Mutating a minibinder against a Tenacibaculum immunity 22 family protein

The starting design is an 86-residue minibinder that rests mainly through its third helix on an immunity 22 family protein from Tenacibaculum. All structures and binding changes described here are computed, not measured.

Target sequence, possibly one domain of the protein: MIKLGKVSLWIGNFKSKEDLNSFIEEKYDEEGDVSSEFMSFLKVEFLDNQFQEVDFYQGLSTKQEVFEGFSYVESFIKSIPDLDWENNNSIILIYNFEYTPLRRQKGKIQFIDVYDYVED

Starting binder: DEVSPETIEIIAEAIEDINHGRKNGPIPVEIRLEDDTVYVYVGGELRKAVPVREFVEAEGRSRSTLKAELRRMVHRALQEYRREQQ

A model of the two together, with the target as the first chain:
């Protein structure tokens, strides 16, 4: 659901940057309908990904290192719990979006939470 | 005052990553680096042009800091565009 001032966070473990990019890639069929593996995983018919930011990282072990490349992260990084960064390699953030997770989603990514962010 | 070729390449790589991994709904977004200036287009319209030297002044020591600056630029440009379309 579109929600100004919210940001939804997923972490993941993908085999490669290309695998992550394929997971989020939107594909259009002959009739113009859009889909992606990410949309299927979220079980959403529509995903407003205009404010999506995605990174593939390797060899990082601290929250600060993992998140320093994202917009306005200084305003919400303290709210993110310390997680197993070493055993993950991917971050997906969607700003201005409040995801309501289905129970027990398992796969290449894990939904963490929705945070409030502040622009300058 | 002068921007190293290494810094230009770091910015170019960050732009490529942002363009490649970015999905926009009905509003296209594109970042270009031309003549040592970063251009941000939203909806086919130029919204921001920033000389690379301004990134040098804001540059930390990592690719992540430059990437965060580019991302904020895109985020702001997109929000401004959407407000104008209300």
């Amino acid at each position: 659901m579109i929600k100004l001032g919210k940001v939804s966070l997923w972490i993941g473990n993908f085999k490669s940057k290309e695998d992550l990019n394929s997971f989020i890639e939107e594909k259009y069929d002959e009739e113009g309908d859009v889909s992606s593996e990410f949309m299927s995983f979220l079980k959403v018919e529509f995903l407003d990904n205009q404010f999506q930011e995605v990174d593939f990282y390797q060899g990082l072990s601290t929250k600060q290192e993992v998140f320093e490349g994202f917009s306005y992260v200084e305003s919400f990084i303290k709210s993110i719990p310390d997680l197993d960064w070493e055993n993950n390699n991917s971050i997906i953030l969607i700003y201005n979006f409040e995801y309501t997770p289905l129970r027990r989603q398992k796969g290449k990514i894990q939904f963490i939470d929705v945070y409030d962010y502040v622009e300058d | 005052d002068e921007v190293s070729p290494e810094t230009i390449e770091i910015i170019a790589e960050a732009i490529e990553d942002i363009n490649h991994g970015r999905k926009n709904g009905p509003i296209p977004v594109e970042i270009r680096l031309e003549d040592d200036t970063v251009y941000v287009y939203v909806g086919g319209e130029l919204r921001k042009a920033v000389p690379v030297r301004e990134f040098v002044e804001a540059e930390g020591r990592s690719r992540s800091t430059l990437k965060a600056e580019l991302r904020r630029m895109v985020h702001r440009a997109l929000q401004e565009y959407r407000r104008e379309q209300q």

Along binder helix 3, Lys67 and Arg71 face the target's acidic strand residues Glu53 and Asp55. Binder His75 packs among target Phe51, Tyr72, Tyr95 and Tyr117 and hydrogen-bonds to Tyr117 and Glu119. Binder Leu78, Gln79 and Arg82 gather around target Phe51, while helix 1 and the following loop reach target Lys17, Asn21 and Gln50. Each mutant is made from the current lead, initially this design, and compared with it.

1. Ser62Asp/Arg71Glu/Arg82Glu. Binder Ser62 has no steady contact. Arg71 forms salt bridges with target Glu53 and Asp55, packs against Glu53 and Phe70, and hydrogen-bonds to the Val54 and Gly69 backbone. Arg82 hydrogen-bonds to target Gln50 and lies against Phe51. The predicted interface after these mutations is far less stable, with no reliable docking. A carboxylate at 71 would face two target acids, a likely cause, though the three changes are not separated.

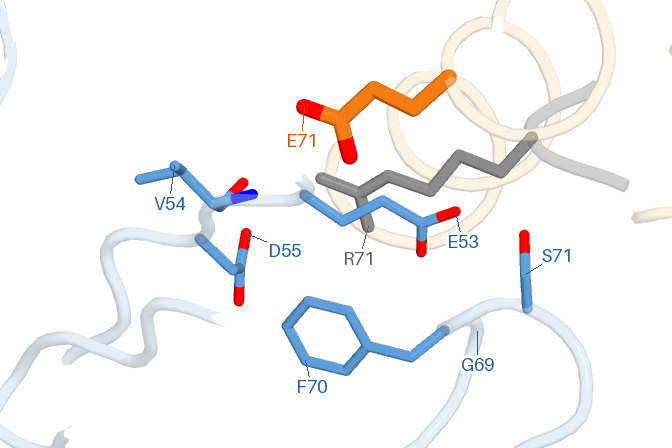
Binder Arg71Glu beside target Glu53, Asp55 and Phe70, with the old side chain gray, the new one orange and target residues blue. In every panel, a dashed line is a polar contact in that particular model; some don't hold up in repeat predictions, and the text doesn't count them.

2. Asp17Ser/Ile27Gly/Ser62Gln. Binder Asp17 pairs with target Lys17, Ile27 rests on target Gln50, and Ser62 has no regular partner. With these mutations, the modelled complex holds about as well as before. Ser17 and Gly27 only graze the old partners, and Gln62 finds none. New backbone hydrogen bonds from binder Asn24 and Val29 to target Asn49 and Gln50 may compensate. The current lead stays.

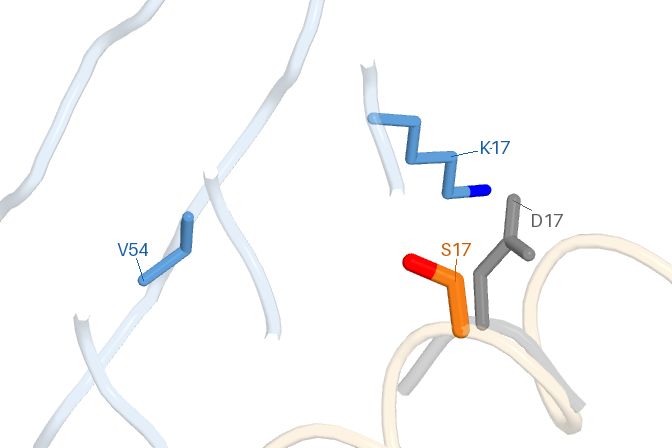
Binder Asp17Ser with target Lys17 and Val54.

3. Gly21Ala/Arg71Glu/Leu78Glu. Binder Gly21 makes no steady contact, Arg71 bridges target Glu53 and Asp55, and Leu78 lies against target Gln50 and Phe51. This set is predicted to weaken the interaction greatly, and the binder's placement becomes uncertain. Charge reversal at 71 is again suspect, and an acid beside the target's Phe51 ring may add to the cost.

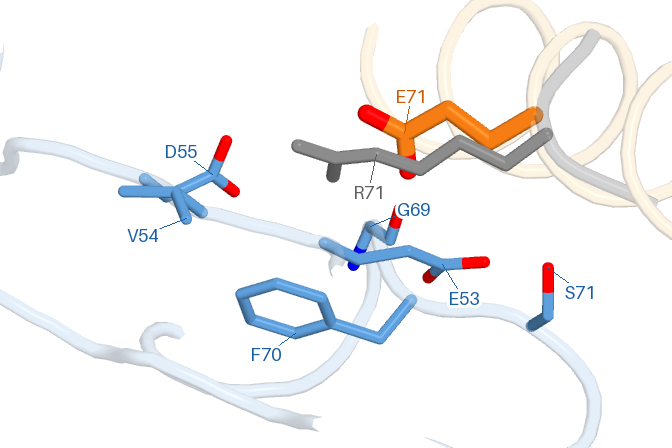
Binder Arg71Glu laid onto the earlier design's pose, near target Glu53, Asp55 and Phe70.

4. Asp17Arg/Gly21Ala/Leu78Phe. Binder Asp17 holds the salt bridge to target Lys17, Gly21 has no lasting contact, and Leu78 touches target Gln50 and Phe51. The computed interface is much less stable, and no dependable pose emerges. Arg17 could repel the target lysine, or the added bulk at 21 or 78 could crowd the fit.

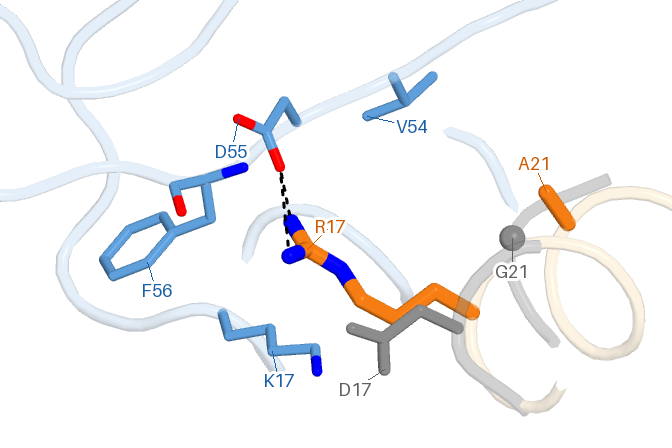
Binder Asp17Arg and Gly21Ala with target Lys17, Val54, Asp55 and Phe56.

5. Lys67Leu/Arg71Lys/Gln79Arg. Binder Lys67 and Arg71 both pair with target Asp55, and Arg71 also with Glu53. Gln79 packs against target Phe51 and hydrogen-bonds to Glu119. Owing to these mutations, the predicted complex weakens sharply and has no settled arrangement. Leucine cannot form a salt bridge and lysine offers fewer hydrogen bonds than arginine, so the grip on the acidic strand plausibly suffers twice.

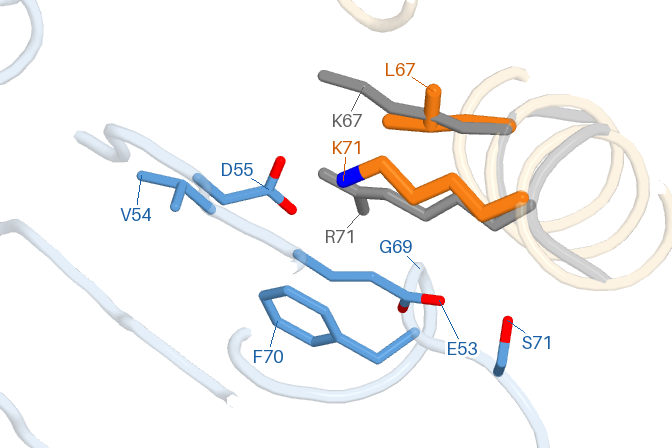
Binder Arg71Lys and Lys67Leu laid onto the earlier design's pose, near target Glu53, Asp55 and Phe70.

6. Arg22Leu/Arg72Asn/Arg82His. Binder Arg22 hydrogen-bonds to the target Gln50 backbone, Arg72 lies along target Ser71 and Tyr72, and Arg82 engages target Gln50 and Phe51. Together these mutations greatly weaken the modelled interaction. Asn72 adds hydrogen bonds to its neighbours on the target, but Leu22 merely packs against Gln50, His82 keeps only Phe51, and binder His75 loses its bond to target Glu119. Those losses, with three fewer arginines facing an acidic target, may outweigh the gain.

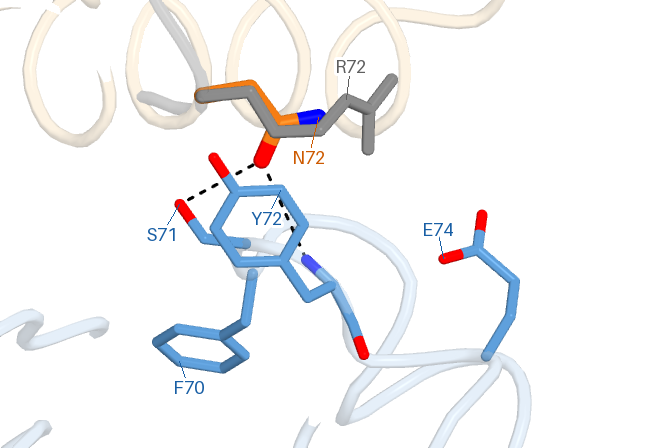
Binder Arg72Asn with target Phe70, Ser71, Tyr72 and Glu74.

7. Gly25Ser/Lys67Arg/Gln79Tyr. Binder Gly25 brushes target Gln50, Lys67 pairs with target Asp55, and Gln79 contacts target Phe51 and Glu119. The interface is expected to be far less stable, and the binder cannot be placed with confidence. Tyrosine may be too large for the glutamine's spot, but the other two mutations could equally contribute.

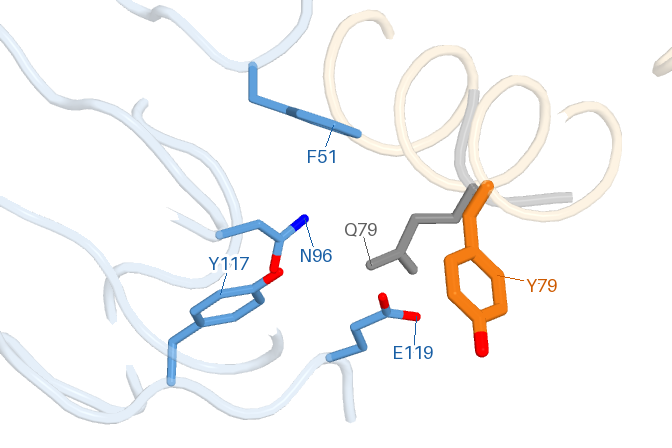
Binder Gln79Tyr with target Phe51, Asn96, Tyr117 and Glu119.

8. Asp17Glu/Lys23Leu/Arg71Met. Binder Asp17 pairs with target Lys17, Lys23 has no steady partner, and Arg71 bonds to the target's acidic strand and Gly69 backbone. With these mutations, the computed complex weakens severely, leaving no trustworthy pose. Methionine is long and flexible but cannot replace arginine's salt bridges, which makes it the likeliest cause.

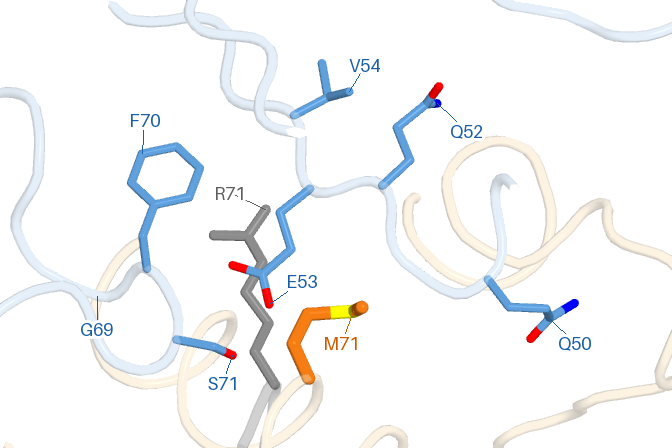
Binder Arg71Met with target Gln52, Glu53, Val54 and Phe70.

9. Arg71Tyr. Binder Arg71 combines packing against target Phe70 with bonds to Glu53, Asp55 and the nearby backbone. This mutation alone is predicted to weaken the interaction greatly, and docking becomes unreliable. A flat ring with one hydroxyl apparently cannot stand in for a charged group with several hydrogen-bond donors.

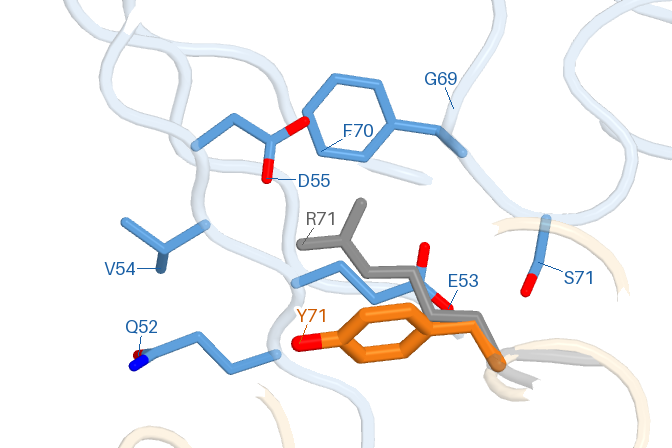
Binder Arg71Tyr laid onto the earlier design's pose, near target Glu53, Asp55 and Phe70.

10. Arg71Lys. Binder Arg71 reaches two target acids and the backbone of target Val54 and Gly69. The modelled interface after this mutation is far less stable, with no well-defined pose. Lysine keeps the charge, so the site probably needs the reach and spread of arginine's guanidinium group. This change could by itself account for mutant 5.

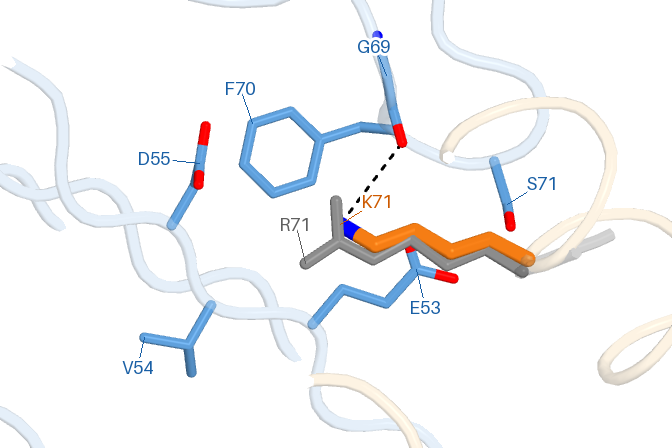
Binder Arg71Lys with target Glu53, Val54, Asp55 and Gly69.

11. Ile27Gly/Ser64Asn/Arg71Asp. Binder Ile27 touches target Gln50, Ser64 touches target Glu68, and Arg71 pairs with target Glu53 and Asp55. Owing to these mutations, the predicted complex weakens drastically and finds no convincing orientation. Gly27 is tolerated in mutant 2, so suspicion falls mainly on the short, acidic Asp71.

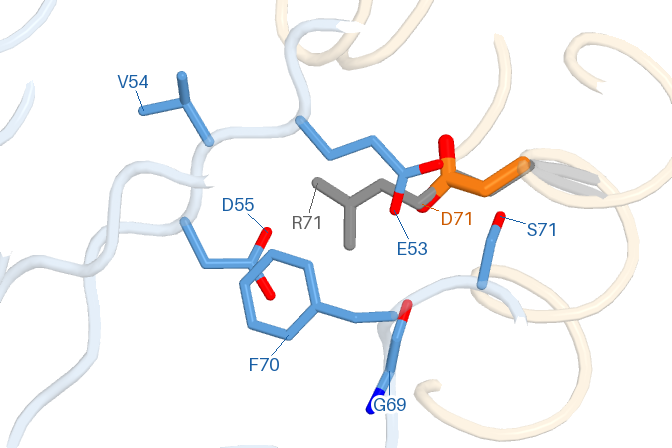
Binder Arg71Asp laid onto the earlier design's pose, near target Glu53, Asp55 and Phe70.

12. Leu78Gln. Binder Leu78 packs against target Gln50 and Phe51. This mutation leaves the predicted interaction about where it was. Gln78 retains both contacts and adds a hydrogen bond to Gln50, which binder Arg22 and Val29 also now pack against. The position seems to accept a neutral polar side chain of similar size, but the extra contacts bring no clear gain and the current lead stays.

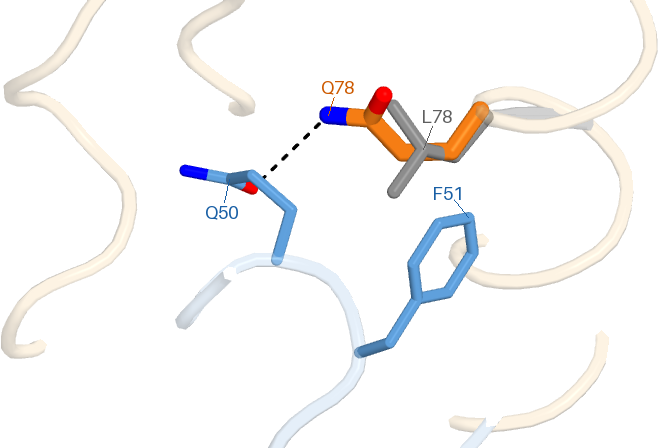
Binder Leu78Gln with target Gln50 and Phe51.

13. Ala68Gly/Arg72His/Gln79Glu. Binder Ala68 sits against target Gly69, Arg72 packs along target Ser71 and Tyr72 with a backbone bond to Ser71, and Gln79 contacts target Phe51 and Glu119. The computed interface is much less stable. Gly68 hardly reaches Gly69, His72 keeps only Tyr72, and Glu79 bonds to target Asn96 but sits close to the like-charged Glu119. Repulsion and thinner packing probably both contribute.

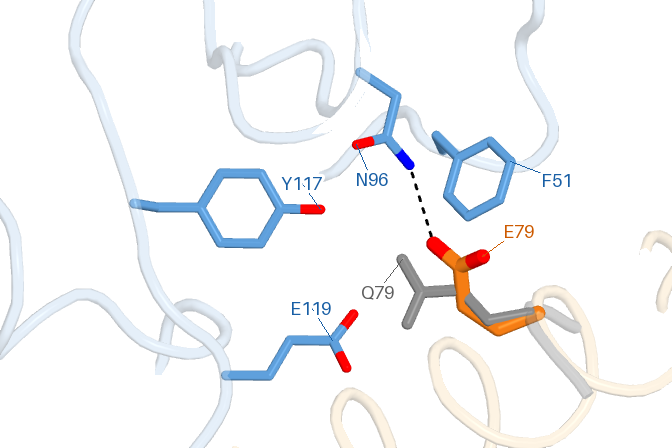
Binder Gln79Glu with target Phe51, Asn96, Tyr117 and Glu119.

14. Asn24Thr/Gly25Tyr/Arg82Trp. Binder Asn24 has no steady contact, Gly25 skims target Gln50, and Arg82 bonds to Gln50 while packing against target Phe51. With these mutations, the modelled complex weakens heavily and its geometry is unresolved. Either new ring might fit poorly, and tryptophan removes a positive charge, but the cause cannot be assigned.

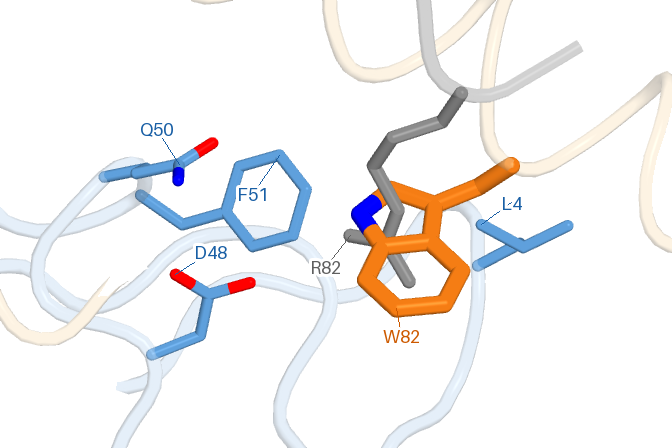
Binder Arg82Trp with target Leu4, Asp48, Gln50 and Phe51.

15. Pro26Arg. Binder Pro26, in the loop after helix 1, makes only glancing contact with target Gln50. This mutation is predicted to strengthen the interaction. Arg26 packs against target Phe46 and forms a backbone hydrogen bond to Gln50. Binder Arg22 gains a salt bridge with target Glu53, and Asn24 bonds to the backbone of target Ile24 and Glu26. Removing proline supplies a backbone NH and plausibly lets the loop settle onto the target. This mutant becomes the current lead.

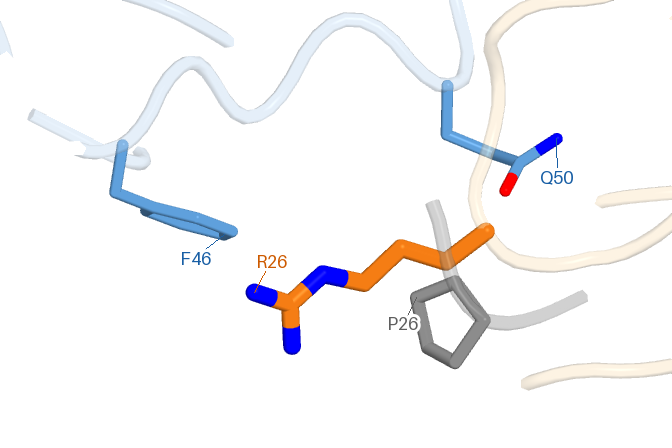
Binder Pro26Arg with target Phe46 and Gln50.

16. Arg72Lys. Binder Arg72 packs along target Ser71 and Tyr72, its backbone bonded to Ser71. The predicted interface is about as stable as before. Lys72 preserves these contacts and adds a salt bridge with target Asp120, while the binder loses Arg22's bridge to target Glu53 and Arg26's packing on target Phe46. Gain and losses may cancel, and the current lead is unchanged.

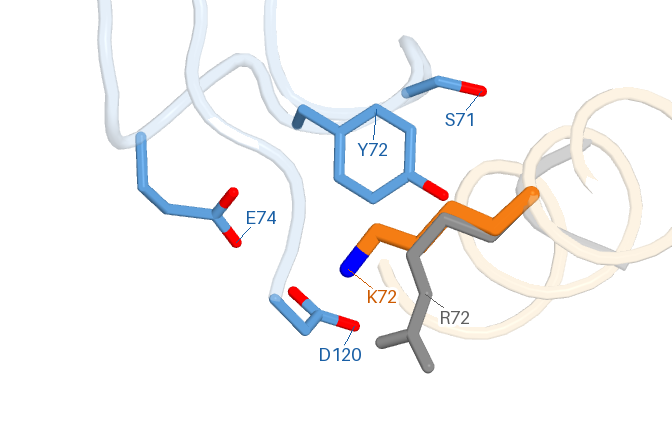
Binder Arg72Lys with target Ser71, Tyr72, Glu74 and Asp120.

17. Gly21Ala/Ala68Ile/Arg76Gln. In the current lead, binder Gly21 makes a backbone hydrogen bond to target Gln52, Ala68 meets target Gly69, and Arg76 pairs with target Asp120. Owing to these mutations, the computed complex weakens greatly, with no credible docking. Two small residues grow where the chains approach closely, and Gln76 cannot form a salt bridge; any of these could matter.

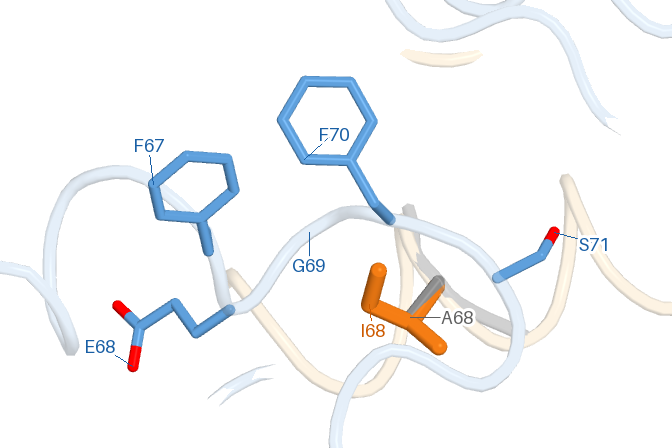
Binder Ala68Ile laid onto the earlier design's pose, near target Glu68, Gly69 and Phe70.

18. Asp17Leu/Arg22Lys/Asn24Val. Binder Asp17 pairs with target Lys17, Arg22 bonds to target Glu53 and the Gln50 backbone, and Asn24 bonds to the backbone of target Ile24 and Glu26. This set markedly weakens the predicted interaction. Lys22 bonds to the backbone of target Asn49, Gln50 and Gln52, but Leu17 and Val24 make only faint contact, and binder Arg26 and Ile27 lose their hold on Gln50. The loop seems to loosen as its polar attachments go.

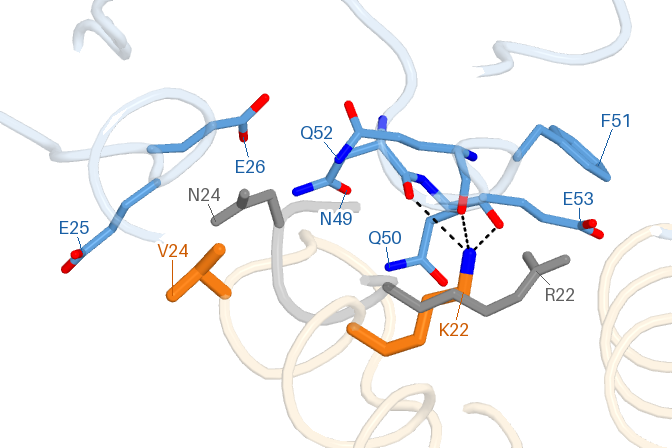
Binder Arg22Lys and Asn24Val with target Glu26, Asn49, Gln50, Gln52 and Glu53.

19. Gly25Leu/Val29Thr/Arg72Lys. Binder Gly25 lightly touches target Asn49 and Gln50, Val29 grazes Gln50, and Arg72 lies along target Ser71 and Tyr72. The modelled interface after these mutations is more stable. Leu25 packs against target Glu26, Asn49 and Gln50, Thr29 has no steady contact, and Lys72 again reaches target Asp120. Binder Arg22 and Asn24 shift their bonds toward target Gln52 and Tyr28, and Arg26 leaves target Phe46. Since Arg72Lys alone changes little, Leu25's packing is a plausible source of the gain, though it is not isolated. This mutant becomes the current lead.

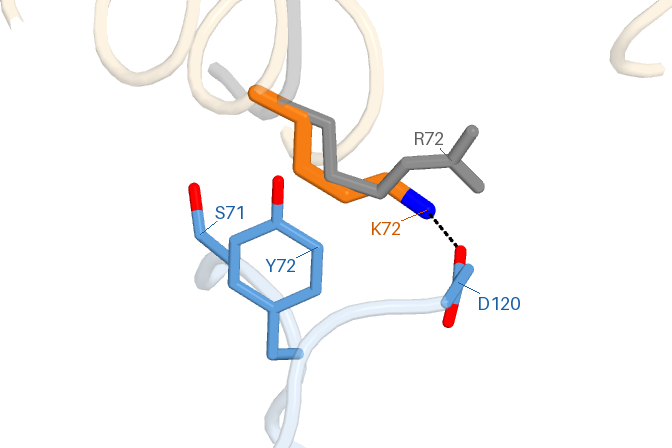
Binder Arg72Lys with target Ser71, Tyr72 and Asp120.

The best design is mutant 19, carrying Gly25Leu/Pro26Arg/Val29Thr/Arg72Lys. It has a confidently modelled interface and is predicted to bind far better than the starting design.

Final binder: DEVSPETIEIIAEAIEDINHGRKNLRIPTEIRLEDDTVYVYVGGELRKAVPVREFVEAEGRSRSTLKAELRKMVHRALQEYRREQQ

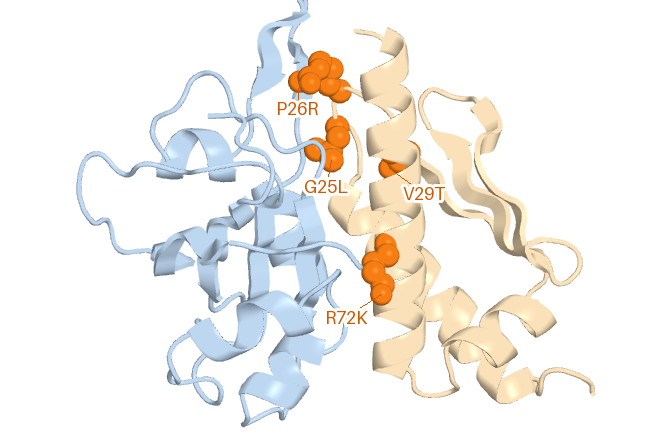
The whole final complex, with the target pale blue, the binder pale orange and side chains that differ from the start as orange spheres.

The predictions favor, above all, arginine at binder position 71, where it engages target Glu53, Asp55 and the adjacent backbone; even lysine fails to substitute. The favored helix also has Lys67 toward target Asp55, a small Ala68 against Gly69, lysine or arginine at 72, and Gln79 and Arg82 around target Phe51, with Arg82 pairing with Asp48 in the final model. Apart from Arg72Lys, these positions change only in combinations, so their individual weight is uncertain. Binder His75 fills the target's aromatic patch but is never varied, while position 78 accepts leucine or glutamine.

In the binder's loop, the predictions favor arginine over proline at 26, probably leucine at 25, and polar Arg22 and Asn24 bonding to the target backbone. They argue against acids at binder positions 71, 78, 79 and 82 and, more tentatively, against enlarging Gly21 or Ala68 or placing large rings at 25, 78, 79 or 82.